# Side-chain preferences at a nanobody interface with Cas1

A tyrosine on the first strand of the target, the bacterial CRISPR-associated endonuclease Cas1, offers a binder two things at once: an aromatic ring to cover and a backbone to hydrogen-bond with. The binder here is a nanobody. All structures and binding effects are model predictions, and experiments could show something different.

Target sequence: MEKSIYIFSDGELRRKGNTLYFEGPAGRKYVPVENVRELLIFGEVTINKKLLDFCSQQEILLHFFNPDYALEN

Starting nanobody: QVQLQESGGGLVQPGGSLRLSCIASGRTLNNMLMGWFRQVPGKERTFVSGISWASDRQYYVNSVKGRFTISRDRAKNTVYLQMNSLKPEDTAVYYCAALIDVTDKDYWGQGTQVTVSS

This is the structural model for those sequences.
């Protein structure tokens, strides 16, 4: 019953009430955090303290990755 | 609907190499992060490496940087994971994944066993 959510667009992750929204190039998307264990964040994503506090309260782990750009082979 | 088929797993000695392949079929992959995860019995599946289908962005967990290289062949709808300098702690079932941005809707392969043992 535990899920992972993957964010690999660039944008902003925001708390609104008891929900999360992602604002990216394609507009605003609801982040379905019900039963979510973790978010893996690959994109260039802006967050604020309200988001961090929400994830802490909900016991949602945040993982951040930096991109590598290797030569094509 | 995306179907994923892995191959290339096996038994190899420490320091050895393996190349995993993952062939995708079904819909286009343009908006997906293709990736590899691994799972050791009794633990959760964990991220290893990913590649954006549409861009040059690649991602690696720190424990595999410099040893593993992810790549894709767009014409064959195939993702590869070249695993060099393998260590016993790399032993796991490796799963190919097609990840959809921001949602909890993802596609998974059946897994291929990689065993690194002397």
């Amino acid at each position: 019953m535990e899920k992972s959510i993957y964010i690999f667009s660039d944008g902003e992750l925001r708390r609104k009430g008891n929900t999360l929204y992602f604002e990216g190039p394609a507009g605003r998307k609801y982040v379905p955090v019900e039963n979510v264990r973790e978010l893996l964040i690959f994109g260039e994503v802006t967050i604020n303290k309200k988001l961090l506090d929400f994830c802490s309260q909900q016991e949602i782990l945040l993982h951040f990755f930096n991109p590598d750009y290797a030569l094509e082979n | 609907q995306v179907q994923l088929q892995e191959s290339g797993g096996g038994l190899v000695q420490p320091g050895g190499s393996l190349r995993l392949s993952c062939i995708a079929s079904g819909r286009t992959l343009n908006n997906m992060l293709m990736g590899w995860f691994r799972q050791v019995p009794g633990k959760e599946r964990t991220f290893v490496s990913g590649i954006s289908w549409a861009s040059d962005r690649q991602y690696y967990v720190n424990s595999v940087k410099g040893r593993f290289t992810i790549s894709r062949d767009r014409a064959k709808n195939t993702v590869y994971l070249q695993m060099n300098s393998l260590k016993p702690e790399d032993t796991a079932v490796y799963y190919c994944a097609a990840l959809i941005d921001v949602t909890d809707k993802d596609y998974w392969g059946q897994g291929t066993q990689v065993t690194v043992s002397s």

Numbering is sequential along each chain and follows no antibody scheme. At the start, binder F37, L99 and D106 surround that tyrosine, target Y6, while binder V102 pairs with its backbone. Binder L33, F47 and Y59 meet a hydrophobic surface formed by target F8, L40, F42 and F65, and CDR2 runs along the target loop around D68.

Each round mutates the reference, meaning the best design so far, and is compared with it. Mutations are always in the binder and carry forward only where stated.

## The loops around the aromatic surface

Round 1 makes Q58I, and computed binding goes up. The backbone hydrogen bond with target D68 persists, while side-chain contact shifts from D68 to A70, whose methyl group plausibly suits a nonpolar partner. Q58I enters the reference.

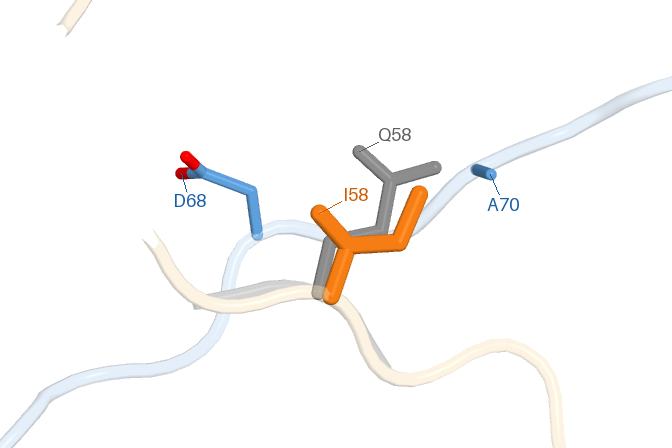
Q58I beside target D68 and A70, with the old side chain gray, the new one orange and target residues blue. These views use one predicted model apiece and draw its polar contacts as dashes; only those that persist from model to model count as bonds in the text.

With L99R in round 2, predicted affinity is much lower. Arginine still lies against target Y6 and adds a hydrogen bond to the target S4 backbone, but binder D106 leaves Y6 and binder F47 leaves target L40. The added bond probably cannot repay the cost of putting a charge where leucine covers the ring.

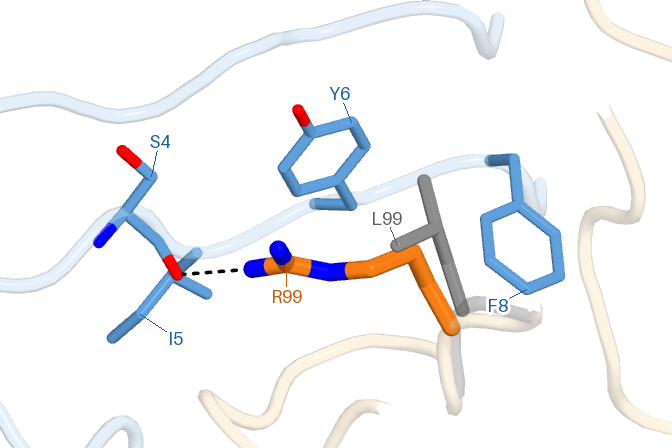
L99R with target S4, I5, Y6 and F8.

Round 3 tests N31L, which gives a poorer predicted binder. Both side chains only graze target F8. Binder D104 loses contact with target P32, but the local contacts do not explain the result.

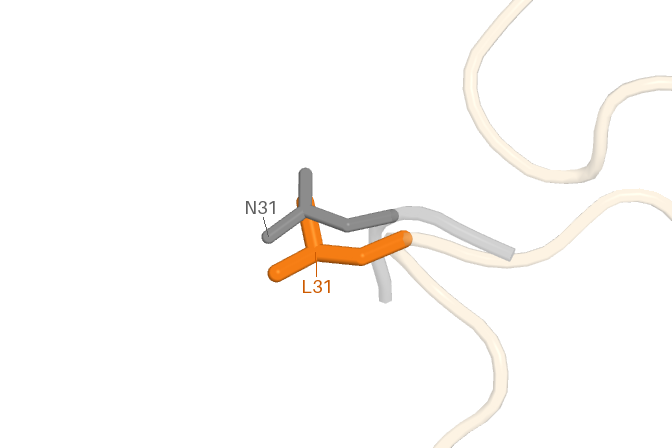
N31L, with no target residue close enough to be drawn.

In round 4, Y59E makes predicted binding much weaker. The tyrosine hydrogen-bonds to the backbone of target F42 and rests against F42, N66 and P67, whereas the glutamate variant cannot be placed reliably on the target. A shorter, charged side chain presumably replaces neither the ring nor its hydroxyl.

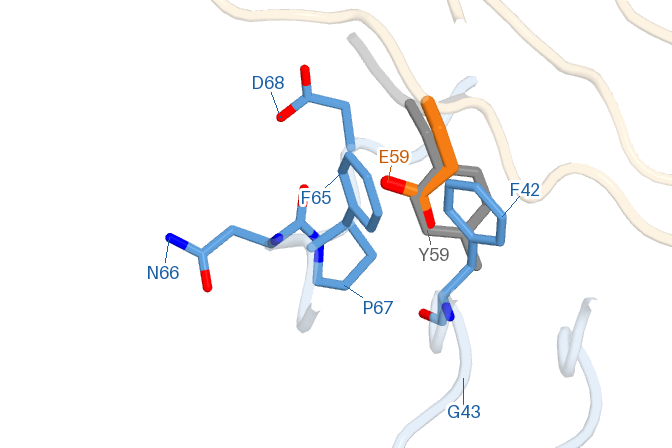
Y59E with target F42, F65, N66 and P67.

Round 5 combines Y59F and D101F, and computed binding goes down sharply. F59 stays against target F42 and P67 but has no hydroxyl to bond with the backbone. F101 reaches target F22 and K29 while giving up aspartate's hydrogen bonds to F8 and S9. Both mutations remove polar anchors, and their effects cannot be separated.

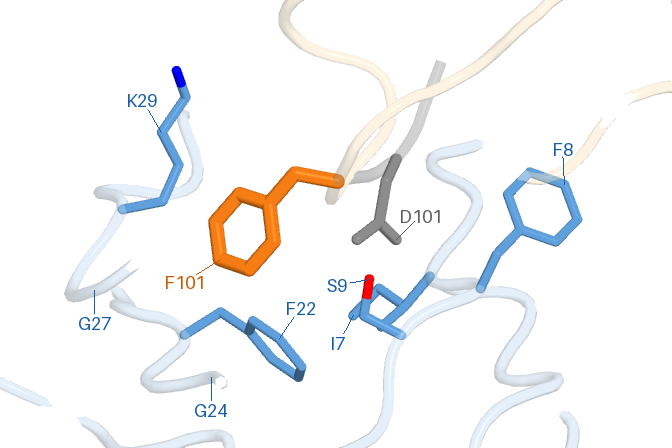
D101F with target F8, S9, F22 and K29.

The round 6 design, with L99F and I100T, is expected to be a much weaker binder. Position 99 still meets target Y6, position 100 remains peripheral, and binder D106 loses its Y6 contact. The bulkier ring may fit poorly, or threonine may support CDR3 less well; the contacts do not settle which.

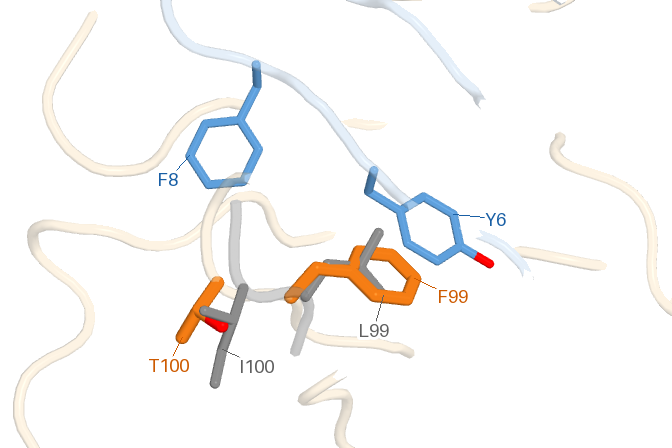
L99F and I100T near target Y6 and F8.

Round 7 introduces L33Y, and predicted affinity is far lower. Leucine spans target F8 and F42, but tyrosine contacts only F8. Its large, flat ring seems unable to fit against both phenylalanines as leucine does.

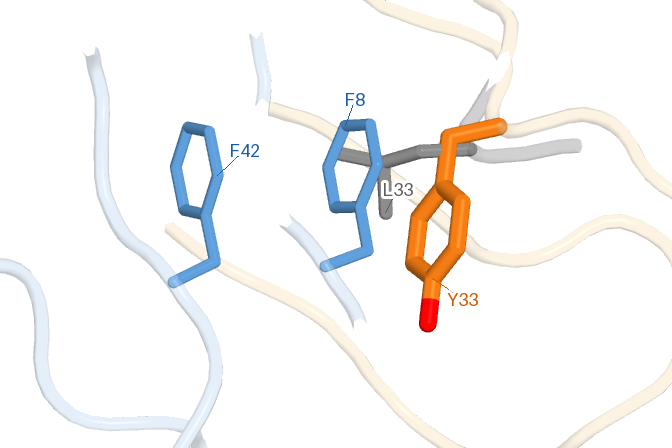
L33Y beside target F8 and F42.

Pairing R57I with Y59N in round 8 yields a much poorer predicted binder, with no dependable bound arrangement. The pair removes both the charge that forms a salt bridge with target D10 and the ring that covers target F42, N66 and P67. Either loss could be responsible.

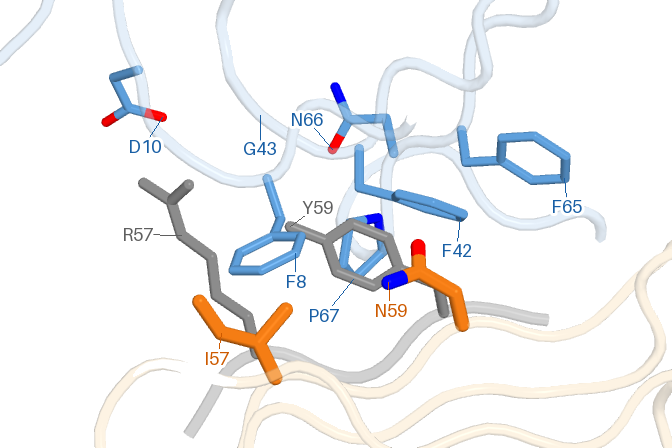
R57I and Y59N with target D10, F42, N66 and P67.

Round 9 tries L33V, and predicted binding is much weaker. Valine reaches target F8 but not F42, and binder Y59 loses its hydrogen bond to the F42 backbone. Since a larger and a smaller residue both forfeit F42, leucine's particular length and shape appear to matter.

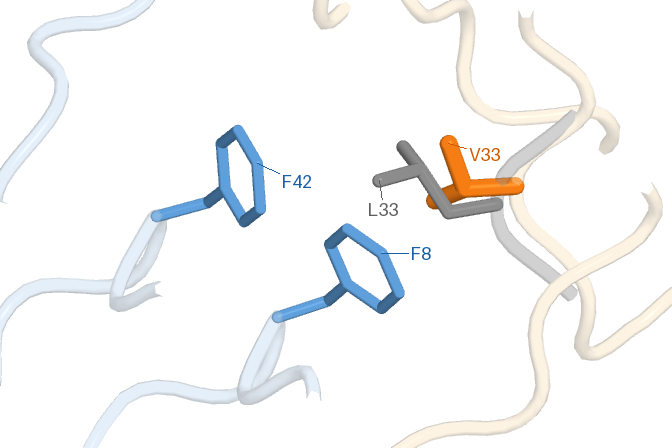
L33V beside target F8 and F42.

## The target's backbone edges and their neighbors

With D101T in round 10, computed binding goes down steeply. Threonine keeps the hydrogen bonds to the backbone of target F8 and S9, but loses the bond to the S9 side chain and the close fit against F8. Binder D104 and D106 also lose contacts, suggesting that the carboxylate helps seat the rest of CDR3.

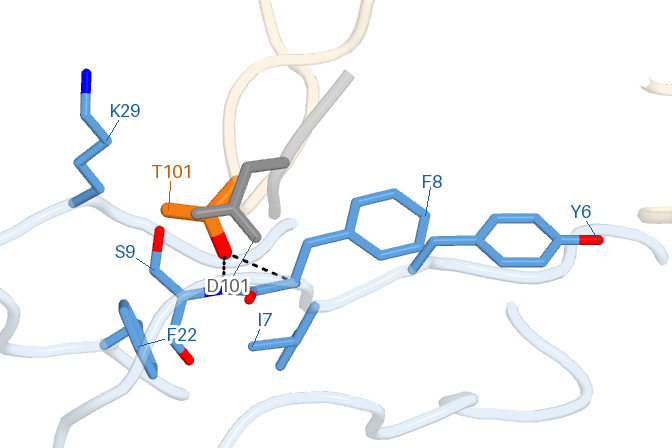
D101T with target Y6, I7, F8 and S9.

Round 11 makes D56G, and predicted affinity is lower. The backbone hydrogen bond with target A70 disappears, leaving only a glancing contact with target E72. Binder I58 also leaves A70, and binder Y59 loses its hydrogen bond. Glycine's flexibility may loosen CDR2 more than a new salt bridge between binder E44 and target R37 can offset.

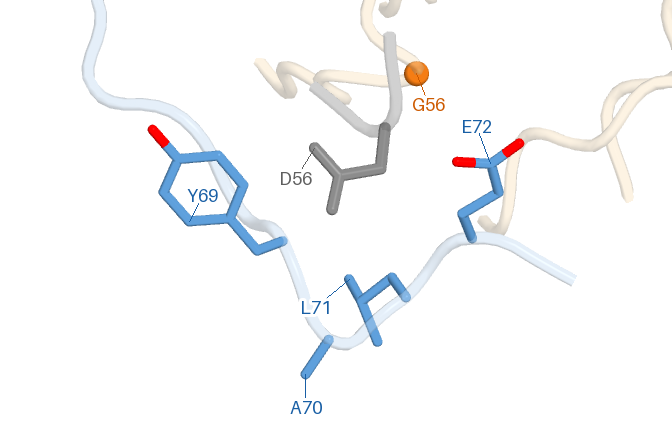
D56G with target Y69, A70, L71 and E72.

In round 12, I58T and D104L together give a poorer predicted binder. Threonine adds a hydrogen bond to the target D68 backbone but gives up A70. Leucine trades the salt bridge with target K3 for nonpolar contact that extends to target I5. Binder Y59 again loses its hydrogen bond, and neither mutation can be singled out.

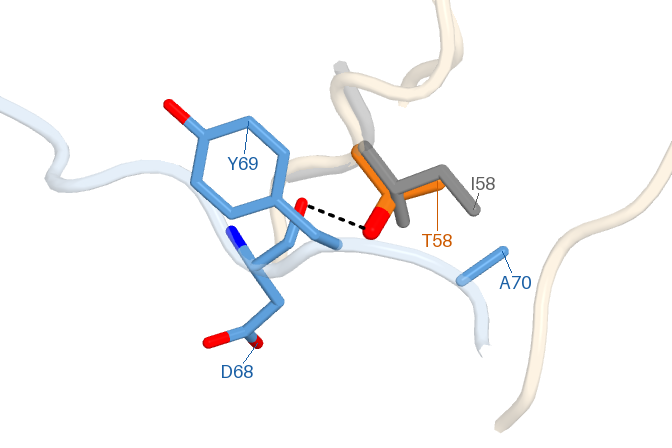
I58T beside target D68, Y69 and A70.

Round 13 brings S52N and V102M, and predicted binding is stronger. M102 preserves valine's backbone pairing with target Y6 and its contacts with target I7, F22, K29 and V31. N52 comes just within reach of target F8, where serine has no steady contact. Methionine may fill its largely hydrophobic recess better, but the gain belongs to the pair, and both join the reference.

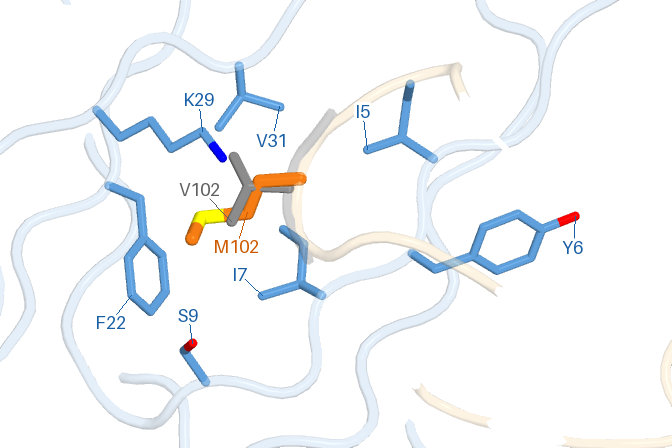
V102M with target Y6, I7, F22, K29 and V31.

## The surroundings of target Y6 and F42

Carrying N31T and D106E, the round 14 design is expected to be a far weaker binder. Position 31 stays marginal, while the longer glutamate makes fuller contact with target Y6. Elsewhere, binder F47, I58 and M102 lose target L40, A70 and V31, respectively. One or both mutations may shift how the nanobody sits.

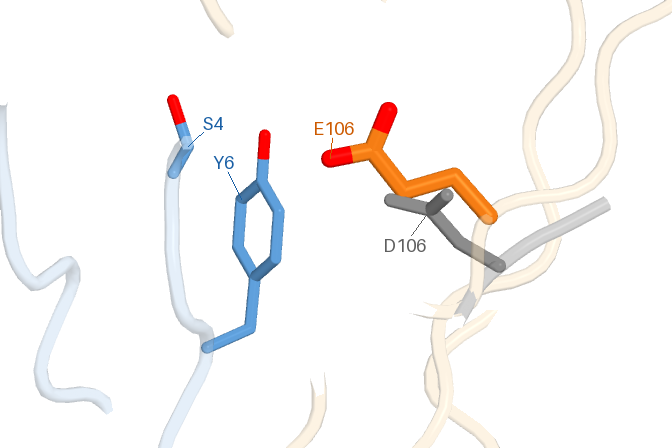
D106E near target S4 and Y6.

Round 15 repeats Y59E on the current reference, and computed binding again goes down sharply. This time the complex can be modelled: glutamate touches target F42 but lacks tyrosine's hydrogen bond and its contacts with F65, N66 and P67. Binder D56 and R57 lose contacts too, consistent with Y59 anchoring CDR2.

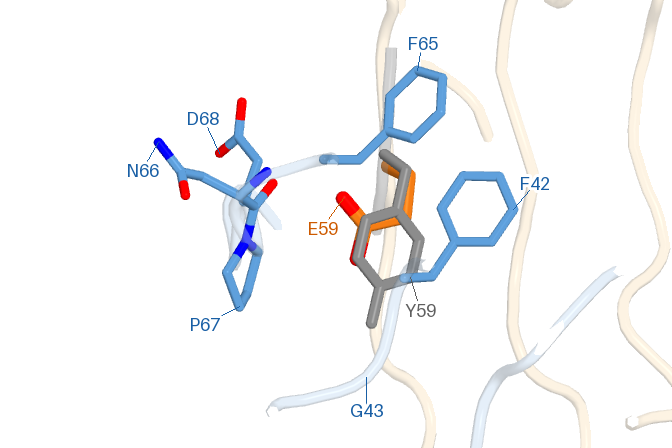
Y59E among target F42, G43, F65, N66 and P67.

With Y59R in round 16, predicted affinity is much lower. Arginine retains the hydrogen bond to the target F42 backbone and the contacts with F42, F65 and P67. It loses target N66, however, and binder R57 loses P67. The hydrogen bond alone thus seems insufficient, and this surface probably favors a neutral aromatic ring over either charge.

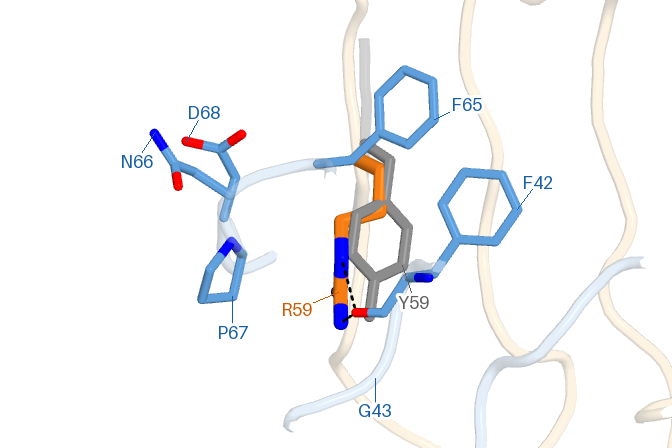
Y59R among target F42, F65, N66 and P67.

Round 17 couples L33R with D101Q, producing a far poorer predicted binder whose placement on the target is uncertain. Arginine brings a charge to the position that spans target F8 and F42, and glutamine lengthens and neutralizes the side chain that bonds to target F8 and S9. Both are plausible causes, given the earlier single mutations at these positions.

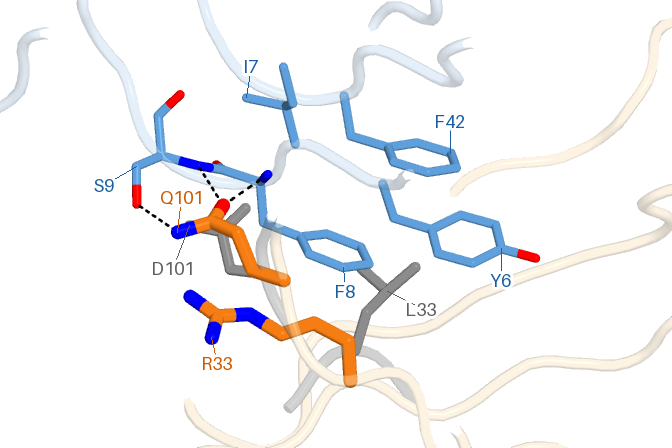
L33R and D101Q with target F8, S9 and F42.

## CDR3 along the target's first strand

In round 18, T103S and D106N make a better predicted binder. N106 settles against target Y6, which aspartate only brushes in the reference, while S103 stays peripheral. Binder D101 loses its bond to the target S9 backbone. A neutral amide may suit the ring better than a carboxylate, although neither mutation is tested alone. Both are carried forward.

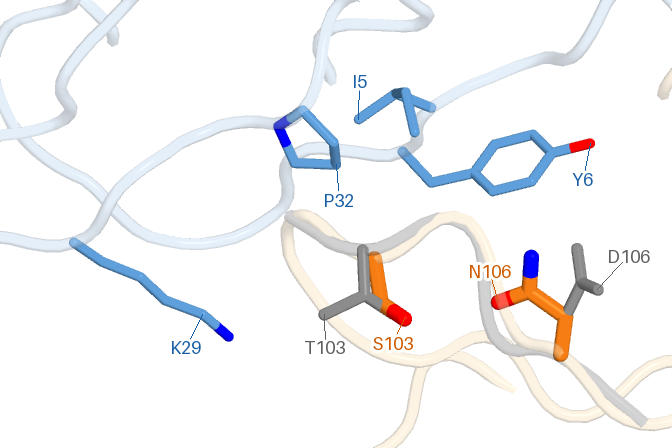
T103S and D106N with target I5, Y6, K29 and P32.

Round 19 tests T28S with D104L, and predicted binding is essentially unchanged. Position 28 has no lasting target contact in either form. L104 gives up the salt bridge with target K3 but still touches it and adds target I5 and P32, while binder D101 regains its bond to the S9 backbone. These changes may roughly cancel, and the reference stands.

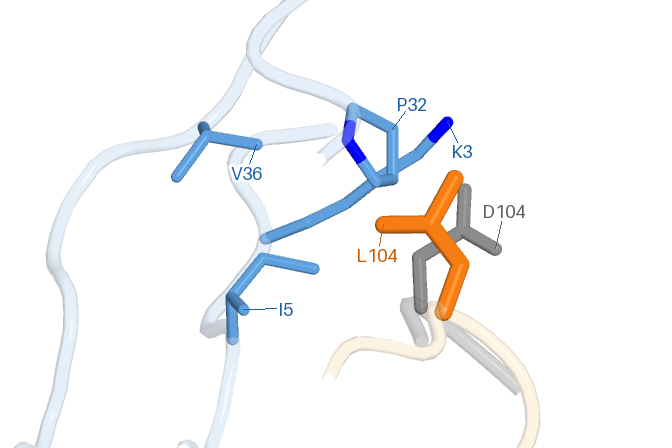
D104L with target K3, I5, P32 and V36.

## The whole interface

The best design carries S52N, Q58I, V102M, T103S and D106N. It is expected to be a much stronger binder than the start, and its interface is modelled with confidence.

Final nanobody: QVQLQESGGGLVQPGGSLRLSCIASGRTLNNMLMGWFRQVPGKERTFVSGINWASDRIYYVNSVKGRFTISRDRAKNTVYLQMNSLKPEDTAVYYCAALIDMSDKNYWGQGTQVTVSS

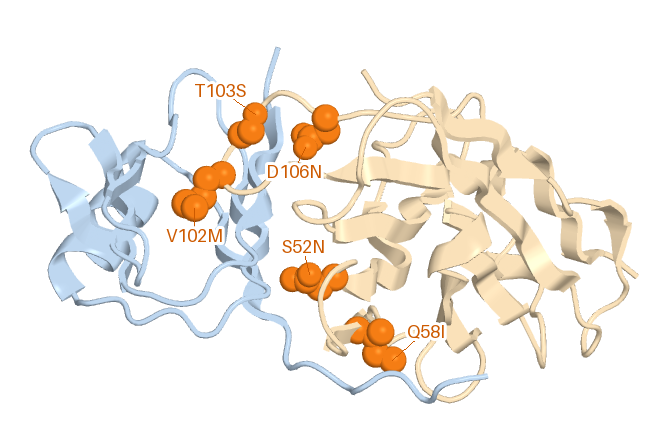
The final complex, with the target pale blue, the binder pale orange and side chains that differ from the start as orange spheres.

The predictions favor a binder that covers the target's aromatic residues while hydrogen-bonding to the backbone beside them. On the binder, that means leucine at 33 to span target F8 and F42, tyrosine at 59 to give F42 both a ring and a hydroxyl, leucine at 99 against target Y6, and aspartate at 101 for target F8 and S9. Binder F37 and F47 add aromatic contacts but are untested.

Around this core, the predictions prefer isoleucine at binder position 58, beside target A70, and aspartate over glycine at 56. Methionine at 102 and a neutral amide at 106 also appear suitable, though each is supported only as part of a pair, and position 104 seems to accept either a salt bridge or nonpolar contact. The changes to avoid are charge at 59 or 99, a bulkier or shorter side chain at 33, and loss of the carboxylate at 101.